# Shaping a minibinder for a bacterial phosphoesterase

How can a small helical protein cover greasy side chains without stranding the charged groups beside them? The target, a bacterial phosphoesterase, poses this problem with a site where aromatic rings and aliphatic groups sit among carboxylates and histidines.

Target sequence: MLVGIIADSHDHVPMIQRACEVFNRRAVAMVFHAGDYIAPFSLNPLNQLLTCEYRGVFGNNDGEQRGLQKTANNRLCASPAAFTVGEWQVLVAHDLPAPVEAAADTSYRLIIFGHTHRPEVKRVGDTLLVNPGECGGWLFGRSTVAIADLSTLTAEIIDL

Starting binder: QRKERIDRLFEELDREFREDGSEDVAEAFRPLKRQVMETDGDYSDRSARYTLRSFRDIYRRRRQ

Every structure and affinity change here comes from computation, and none has been measured. Each candidate is made from the template, the best design so far, and compared with it.

## 1. Positions 32, 55 and 57

Problem: What happens to the binder with tyrosine in place of Leu32, aspartate in place of Phe55 and glutamate in place of Asp57?

Solution: Affinity is expected to fall sharply. In the template, Leu32 on helix 2 meets target Asp11 and Phe41, while Phe55 on helix 3 meets target Trp138. The candidate has no reliable placement, but trading an aromatic contact for a charge plausibly contributes.

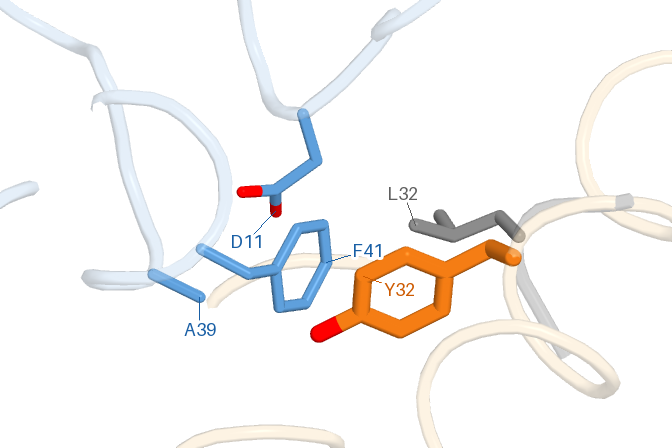
Tyrosine in place of Leu32, overlaid on the template's pose near target Asp11 and Phe41, with the old side chain gray, the new orange and target residues blue. These views use one predicted model apiece and draw its polar contacts as dashes; the text goes by what most predictions agree on, which may be fewer bonds.

## 2. Positions 29, 46 and 50

Problem: What about tryptophan in place of Phe29 and leucine in place of both Arg46 and Tyr50?

Solution: This set is expected to reduce affinity. Arg46 forms a salt bridge with target Glu64, which leucine cannot reproduce, and Tyr50 covers target Gly63. The new contacts are uncertain.

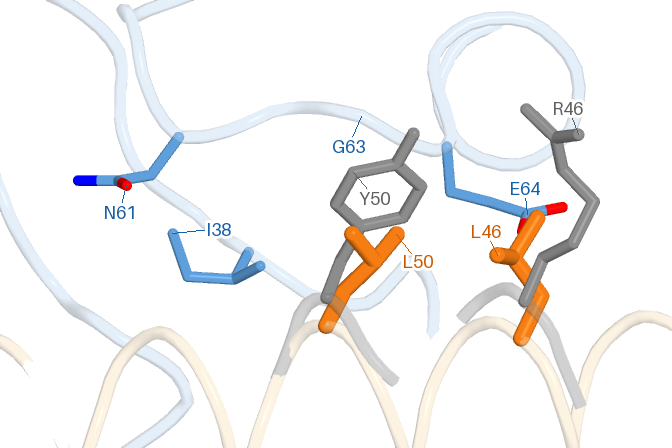
Leucines in place of Arg46 and Tyr50, with target Gly63 and Glu64.

## 3. Positions 32, 43 and 58

Problem: How does the binder fare with valine in place of Leu32, glutamine in place of Tyr43 and glutamate in place of Ile58?

Solution: Greatly reduced affinity is predicted, with no dependable pose. Ile58 lies against target His10, Trp138 and Leu139, where burying a carboxylate would probably be costly. The other mutations also remove nonpolar surface near target Phe41.

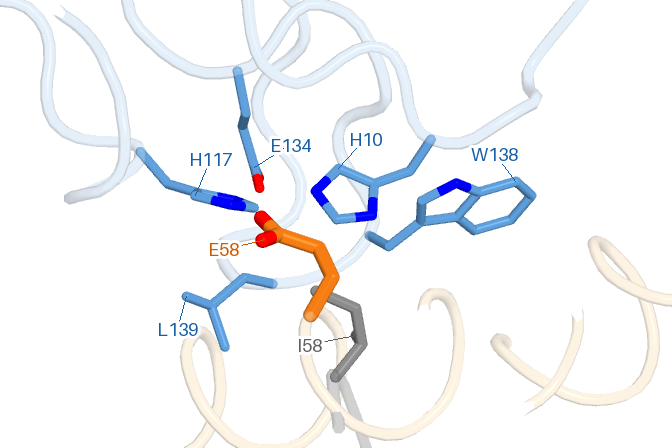
Glutamate in place of Ile58, overlaid near target His10, Trp138 and Leu139.

## 4. Positions 25, 32 and 50

Problem: What follows from leucine in place of Val25, phenylalanine in place of Leu32 and isoleucine in place of Tyr50?

Solution: Expected affinity drops. Val25 and Leu32 already reach target Trp138 and Phe41, respectively, so larger groups may crowd helix 2. The geometry is too uncertain to confirm this.

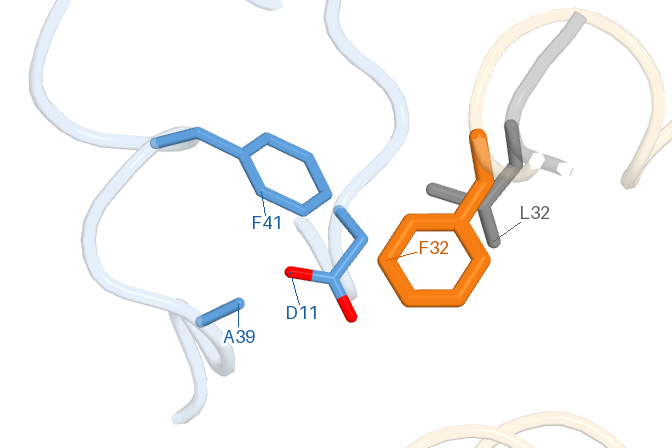
Phenylalanine in place of Leu32, overlaid near target Asp11 and Phe41.

## 5. Positions 43, 58 and 61

Problem: What comes of arginine in place of Tyr43, threonine in place of Ile58 and leucine in place of Arg61?

Solution: The mutations are expected to reduce affinity. Tyr43 rests on target Pro40 and Phe41, while Ile58 and Arg61 share target Leu139. Threonine's hydroxyl may suit that greasy neighbor poorly, though no clear pose emerges.

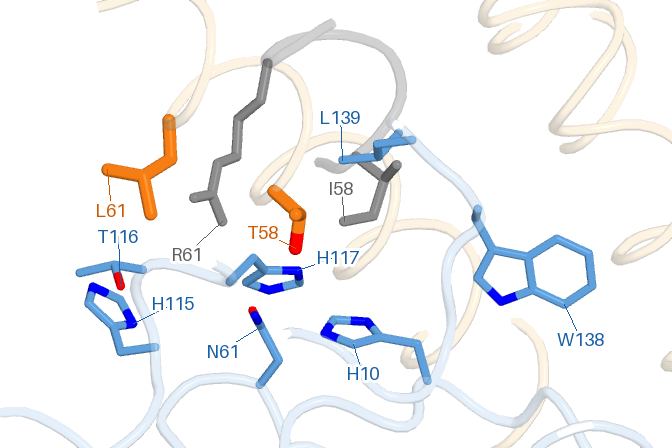
Threonine in place of Ile58 and leucine in place of Arg61, with target Trp138 and Leu139.

## 6. Positions 25, 46 and 50

Problem: How about tyrosine in place of Val25, histidine in place of Arg46 and glutamine in place of Tyr50?

Solution: Reduced affinity is predicted, and the fit is unresolved. Histidine, shorter and mostly neutral, may be a weak substitute for arginine opposite target Glu64. Tyrosine also needs more room beside target Trp138.

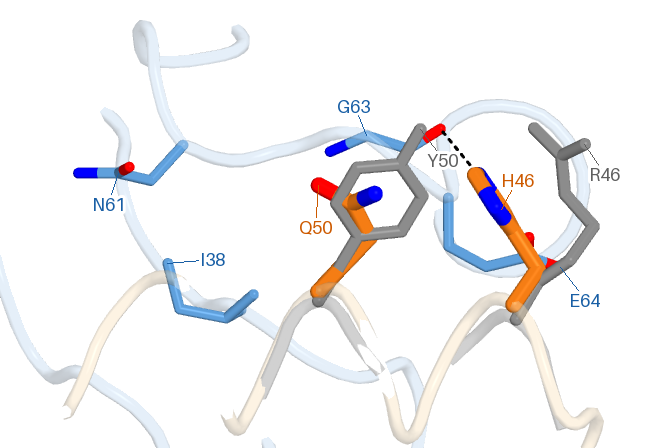
Histidine in place of Arg46 and glutamine in place of Tyr50, with target Gly63 and Glu64.

## 7. Positions 47 and 61

Problem: What do arginine in place of Ser47 and glutamate in place of Arg61 do?

Solution: The pair is expected to reduce affinity steeply. Little Ser47 only grazes target Ala39, Pro40 and Glu64, yet arginine may overfill that space. Glutamate reverses a charge beside target Leu139. Without a trustworthy pose, either remains suspect.

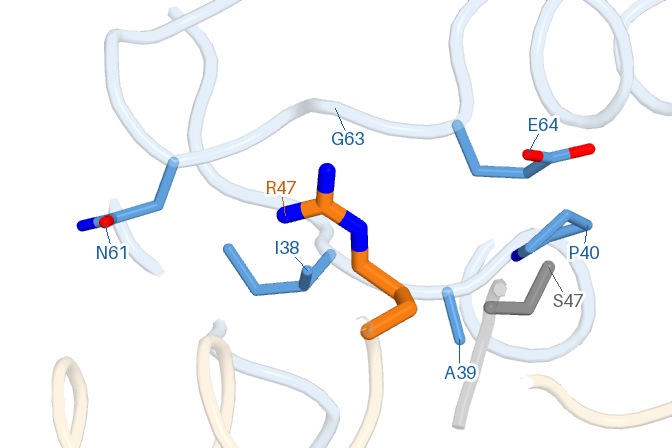
Arginine in place of Ser47, overlaid near target Ala39, Pro40 and Glu64.

## 8. Positions 43 and 58

Problem: What is the effect of asparagine in place of Tyr43 and valine in place of Ile58?

Solution: Predicted affinity declines. Both side chains shrink, possibly leaving target Pro40 and Phe41 less covered at one end and Trp138 and Leu139 at the other. The candidate cannot be placed confidently.

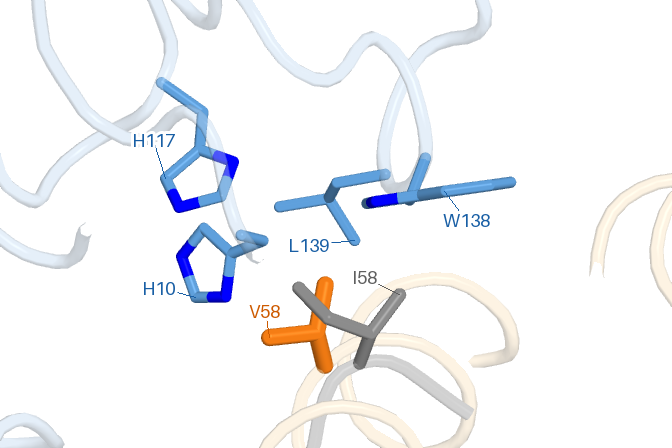
Valine in place of Ile58, overlaid near target Trp138 and Leu139.

## 9. Positions 50 and 58

Problem: What changes with glutamate in place of Tyr50 and leucine in place of Ile58?

Solution: A reduction in affinity is expected. Glutamate could repel target Glu64, while leucine presents a differently branched shape to target Trp138 and Leu139. Neither idea has a firm structure behind it.

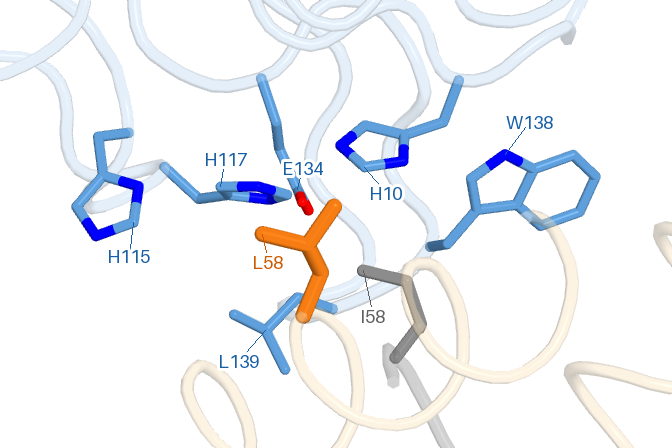
Leucine in place of Ile58, overlaid near target His10, Trp138 and Leu139.

## 10. Positions 50 and 51

Problem: What about histidine in place of Tyr50 and isoleucine in place of Thr51?

Solution: This pair is expected to enhance affinity, and the candidate becomes the template. On helix 3, Thr51 hydrogen-bonds to target Asp11, whereas Ile51 nestles against Asp11, Ala39 and Phe41. His50 keeps the contact with target Gly63 and adds Glu64.

Elsewhere, binder Ser47 gains a hydrogen bond to target Glu64, while binder Arg46 loses its salt bridge and Gln35 leaves target Val13. Isoleucine retains threonine's branching and adds nonpolar surface, which may outweigh these losses, but neither mutation is tested alone.

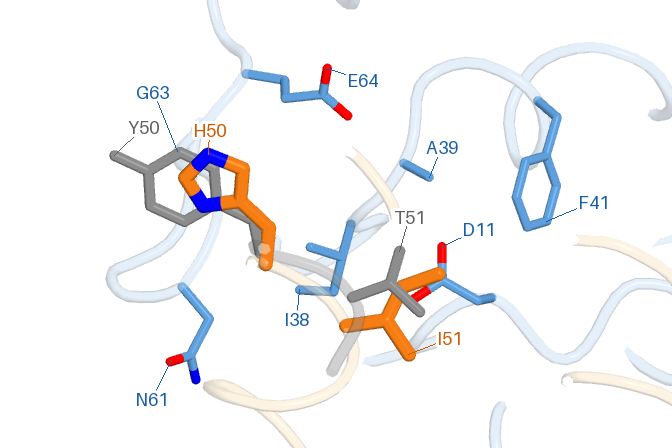
Histidine in place of Tyr50 and isoleucine in place of Thr51, with target Asp11, Ala39, Phe41 and Glu64.

## 11. Positions 46 and 47

Problem: How does the binder respond to histidine in place of both Arg46 and Ser47?

Solution: Affinity is expected to drop greatly. Both template residues engage target Glu64, serine through a hydrogen bond. Two rigid rings may fit badly there, although their arrangement is unsettled.

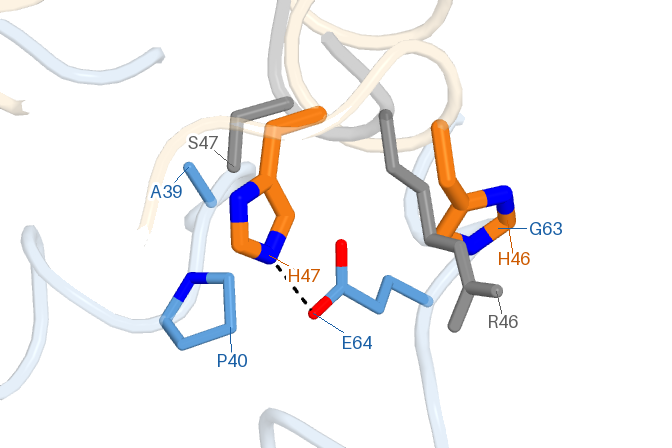
Histidines in place of Arg46 and Ser47, with target Pro40 and Glu64.

## 12. Positions 32, 42 and 46

Problem: What results from methionine in place of Leu32, glycine in place of Asp42 and leucine in place of Arg46?

Solution: Together they are expected to reduce affinity. Met32 keeps target Asp11 and exchanges Phe41 for Trp138, Leu46 still meets target Glu64, and binder Arg61 gains a hydrogen bond to target His117. These contacts do not explain the decline. Glycine might loosen the binder's loop, where position 42 has no steady target partner.

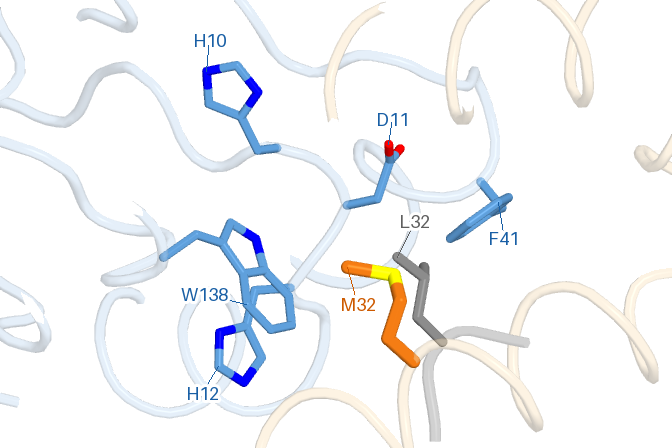
Methionine in place of Leu32, with target Asp11, Phe41 and Trp138.

## 13. Positions 43, 53 and 61

Problem: What happens with arginine in place of Tyr43, isoleucine in place of Arg53 and leucine in place of Arg61?

Solution: A large loss of affinity is predicted, without a credible pose. In this template, Tyr43 and Arg61 hydrogen-bond to the target backbone at Phe41 and His115, respectively, while Arg53 makes no lasting contact. Disturbing both bonds may loosen both ends of helix 3.

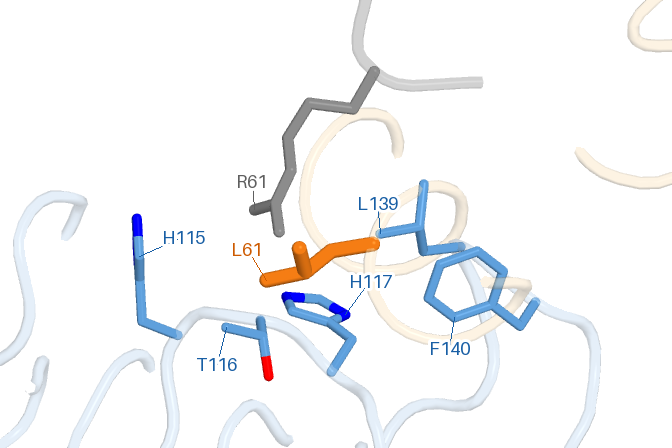
Leucine in place of Arg61, overlaid near target His115 and Leu139.

## 14. Positions 43, 51 and 55

Problem: How about glycine in place of Tyr43, asparagine in place of Ile51 and glutamine in place of Phe55?

Solution: This combination is expected to reduce affinity severely. It strips away nonpolar groups that cover target Ala39, Pro40, Phe41 and Trp138. Glycine and polar amides probably cannot compensate, though the resulting interface is undetermined.

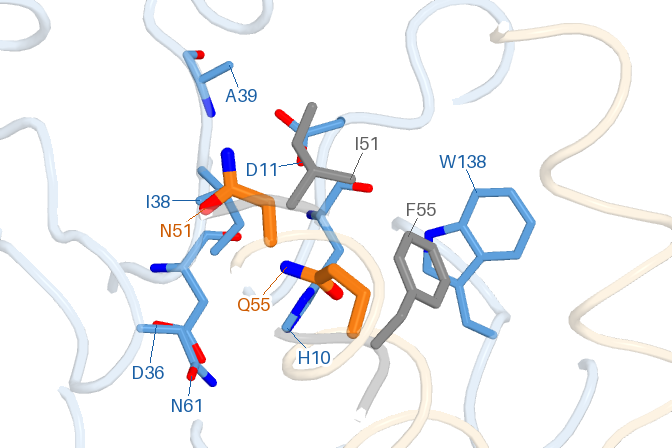
Asparagine in place of Ile51 and glutamine in place of Phe55, overlaid near target Ala39 and Trp138.

## 15. Positions 19, 50 and 53

Problem: What follows from arginine in place of Glu19, tryptophan in place of His50 and lysine in place of Arg53?

Solution: Lower affinity is expected. Trp50 lies against target Asn61 and Gly63, giving up Glu64, and Lys53 gains a hydrogen bond to Asn61. Position 19 stays out of steady contact. However, binder Val25 leaves target Trp138 and binder Arg62 loses a hydrogen bond to the backbone of target Leu139, suggesting that local gains carry a distant cost.

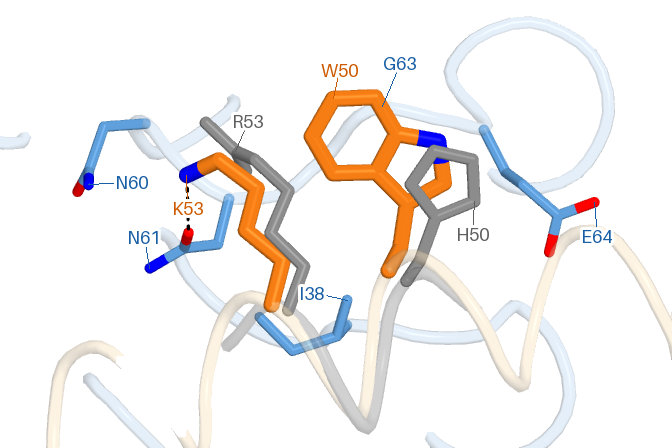
Tryptophan in place of His50 and lysine in place of Arg53, with target Asn61 and Gly63.

## 16. Positions 9, 14 and 32

Problem: What comes of glutamate in place of both Leu9 and Asp14, with methionine in place of Leu32?

Solution: The trio is expected to enhance affinity greatly, and all three enter the template. Positions 9 and 14 on helix 1 have no steady target contact before or after. Met32 keeps target Asp11 but releases Phe41.

Further along helix 2, Thr39 now meets target Phe41, while binder Asp40 touches target Pro40 and hydrogen-bonds to the Phe41 backbone. Binder Ser47 and Arg62 lose hydrogen bonds to target Glu64 and Leu139, respectively, and His50 slips off Glu64. The binder may be reseating itself, perhaps helped by glutamate favoring helices more than aspartate does. Met32 also appears in the less favorable candidate 12, so it cannot simply take the credit.

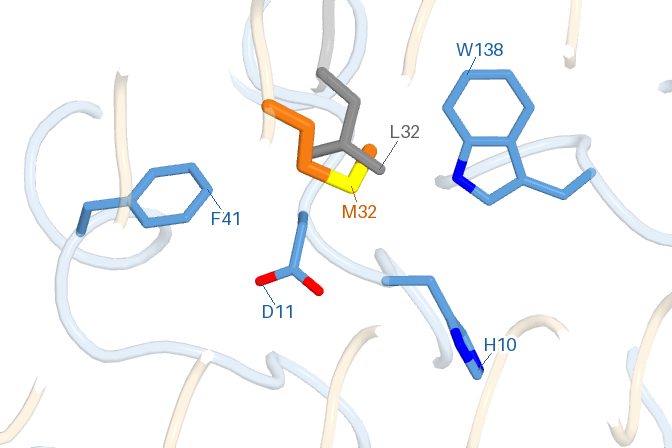
Methionine in place of Leu32, with target His10, Asp11, Phe41 and Trp138.

## 17. Positions 43 and 57

Problem: What do asparagine in place of Tyr43 and glutamate in place of Asp57 do?

Solution: Sharply reduced affinity is predicted. In this template Tyr43 spans target Glu64, Arg66, Gly67 and Lys70, whereas asparagine merely brushes Glu64. Binder His50 regains Glu64, but Thr39 and Asp40 lose their hold around target Phe41. Position 57 gives up only a faint contact with target Asn61, making the missing ring the likelier cause.

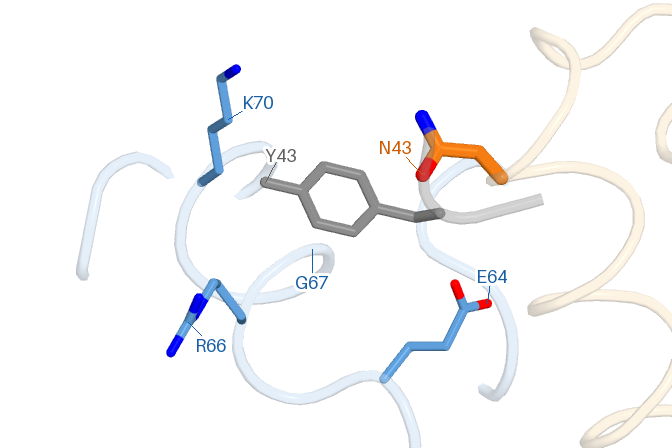
Asparagine in place of Tyr43, with target Glu64, Arg66, Gly67 and Lys70.

## 18. Positions 39, 42 and 50

Problem: What changes with alanine in place of Thr39 and glycine in place of both Asp42 and His50?

Solution: Expected affinity falls steeply. Ala39 loses threonine's contact with target Phe41, and Gly50 leaves target Gly63, only skimming Ile38. Binder Asp40 also detaches from target Pro40 and Phe41. Lost surface and a more flexible backbone could both contribute.

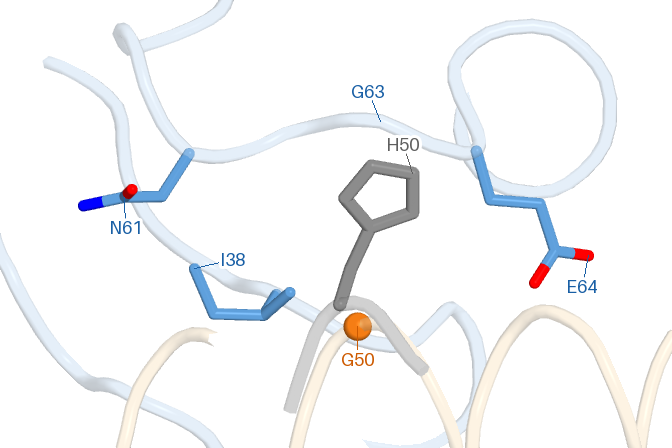
Glycine in place of His50, with target Ile38 and Gly63.

## 19. Positions 32, 35 and 61

Problem: How does the binder fare with alanine in place of Met32, leucine in place of Gln35 and valine in place of Arg61?

Solution: These mutations are expected to reduce affinity greatly. The original residues reach target Asp11, Phe41 and Leu139, respectively. Alanine and valine may be too short, but no secure pose shows which contacts survive.

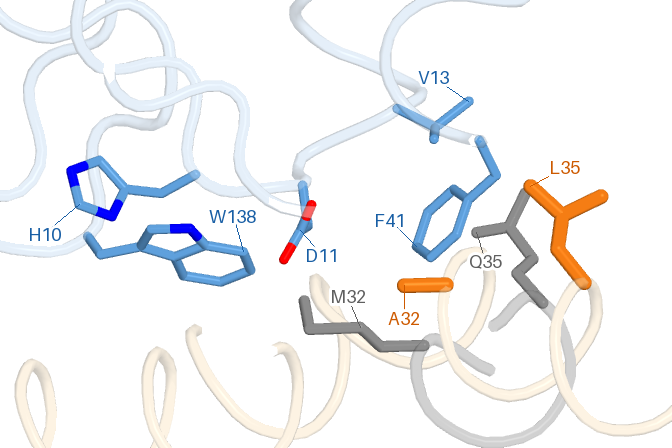
Alanine in place of Met32 and leucine in place of Gln35, with target Asp11 and Phe41.

## What this target wants

Candidate 16 is the best overall, with predicted affinity far above the start. It carries Glu9, Glu14, Met32, His50 and Ile51.

Final binder: QRKERIDREFEELEREFREDGSEDVAEAFRPMKRQVMETDGDYSDRSARHILRSFRDIYRRRRQ

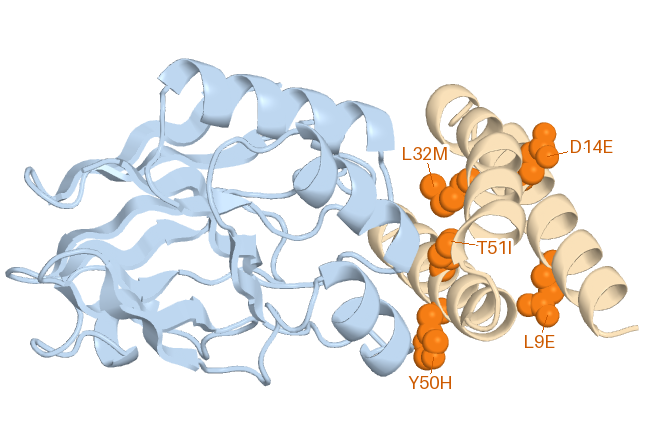
The final complex, with the target pale blue, the binder pale orange and side chains that differ from the start as orange spheres.

The predictions favor covering two nonpolar patches. Around target Trp138 and Leu139, the binder uses compact Val25 and Ala28, aromatic Phe55 and branched Ile58, bordered by long Arg61 and Arg62, the latter hydrogen-bonding to the target backbone. Around target Ala39, Pro40 and Phe41, it uses hydrophobic Val36 and Ile51 alongside polar Gln35, Thr39 and hydrogen-bonding Asp40, with flexible Met32 nearby on target Asp11.

Along the target's stretch from Gly63 to Lys70, the favored binder offers a broad ring at Tyr43, a salt bridge from Arg46 and a modest ring at His50, with a small side chain at neighboring position 47.

The predictions disfavor candidates with polar replacements at 55 or 58, bulk at 47, glycine at 42, or the loss of Tyr43 or Arg61. Because every mutation comes with others, these are patterns across candidates rather than isolated effects.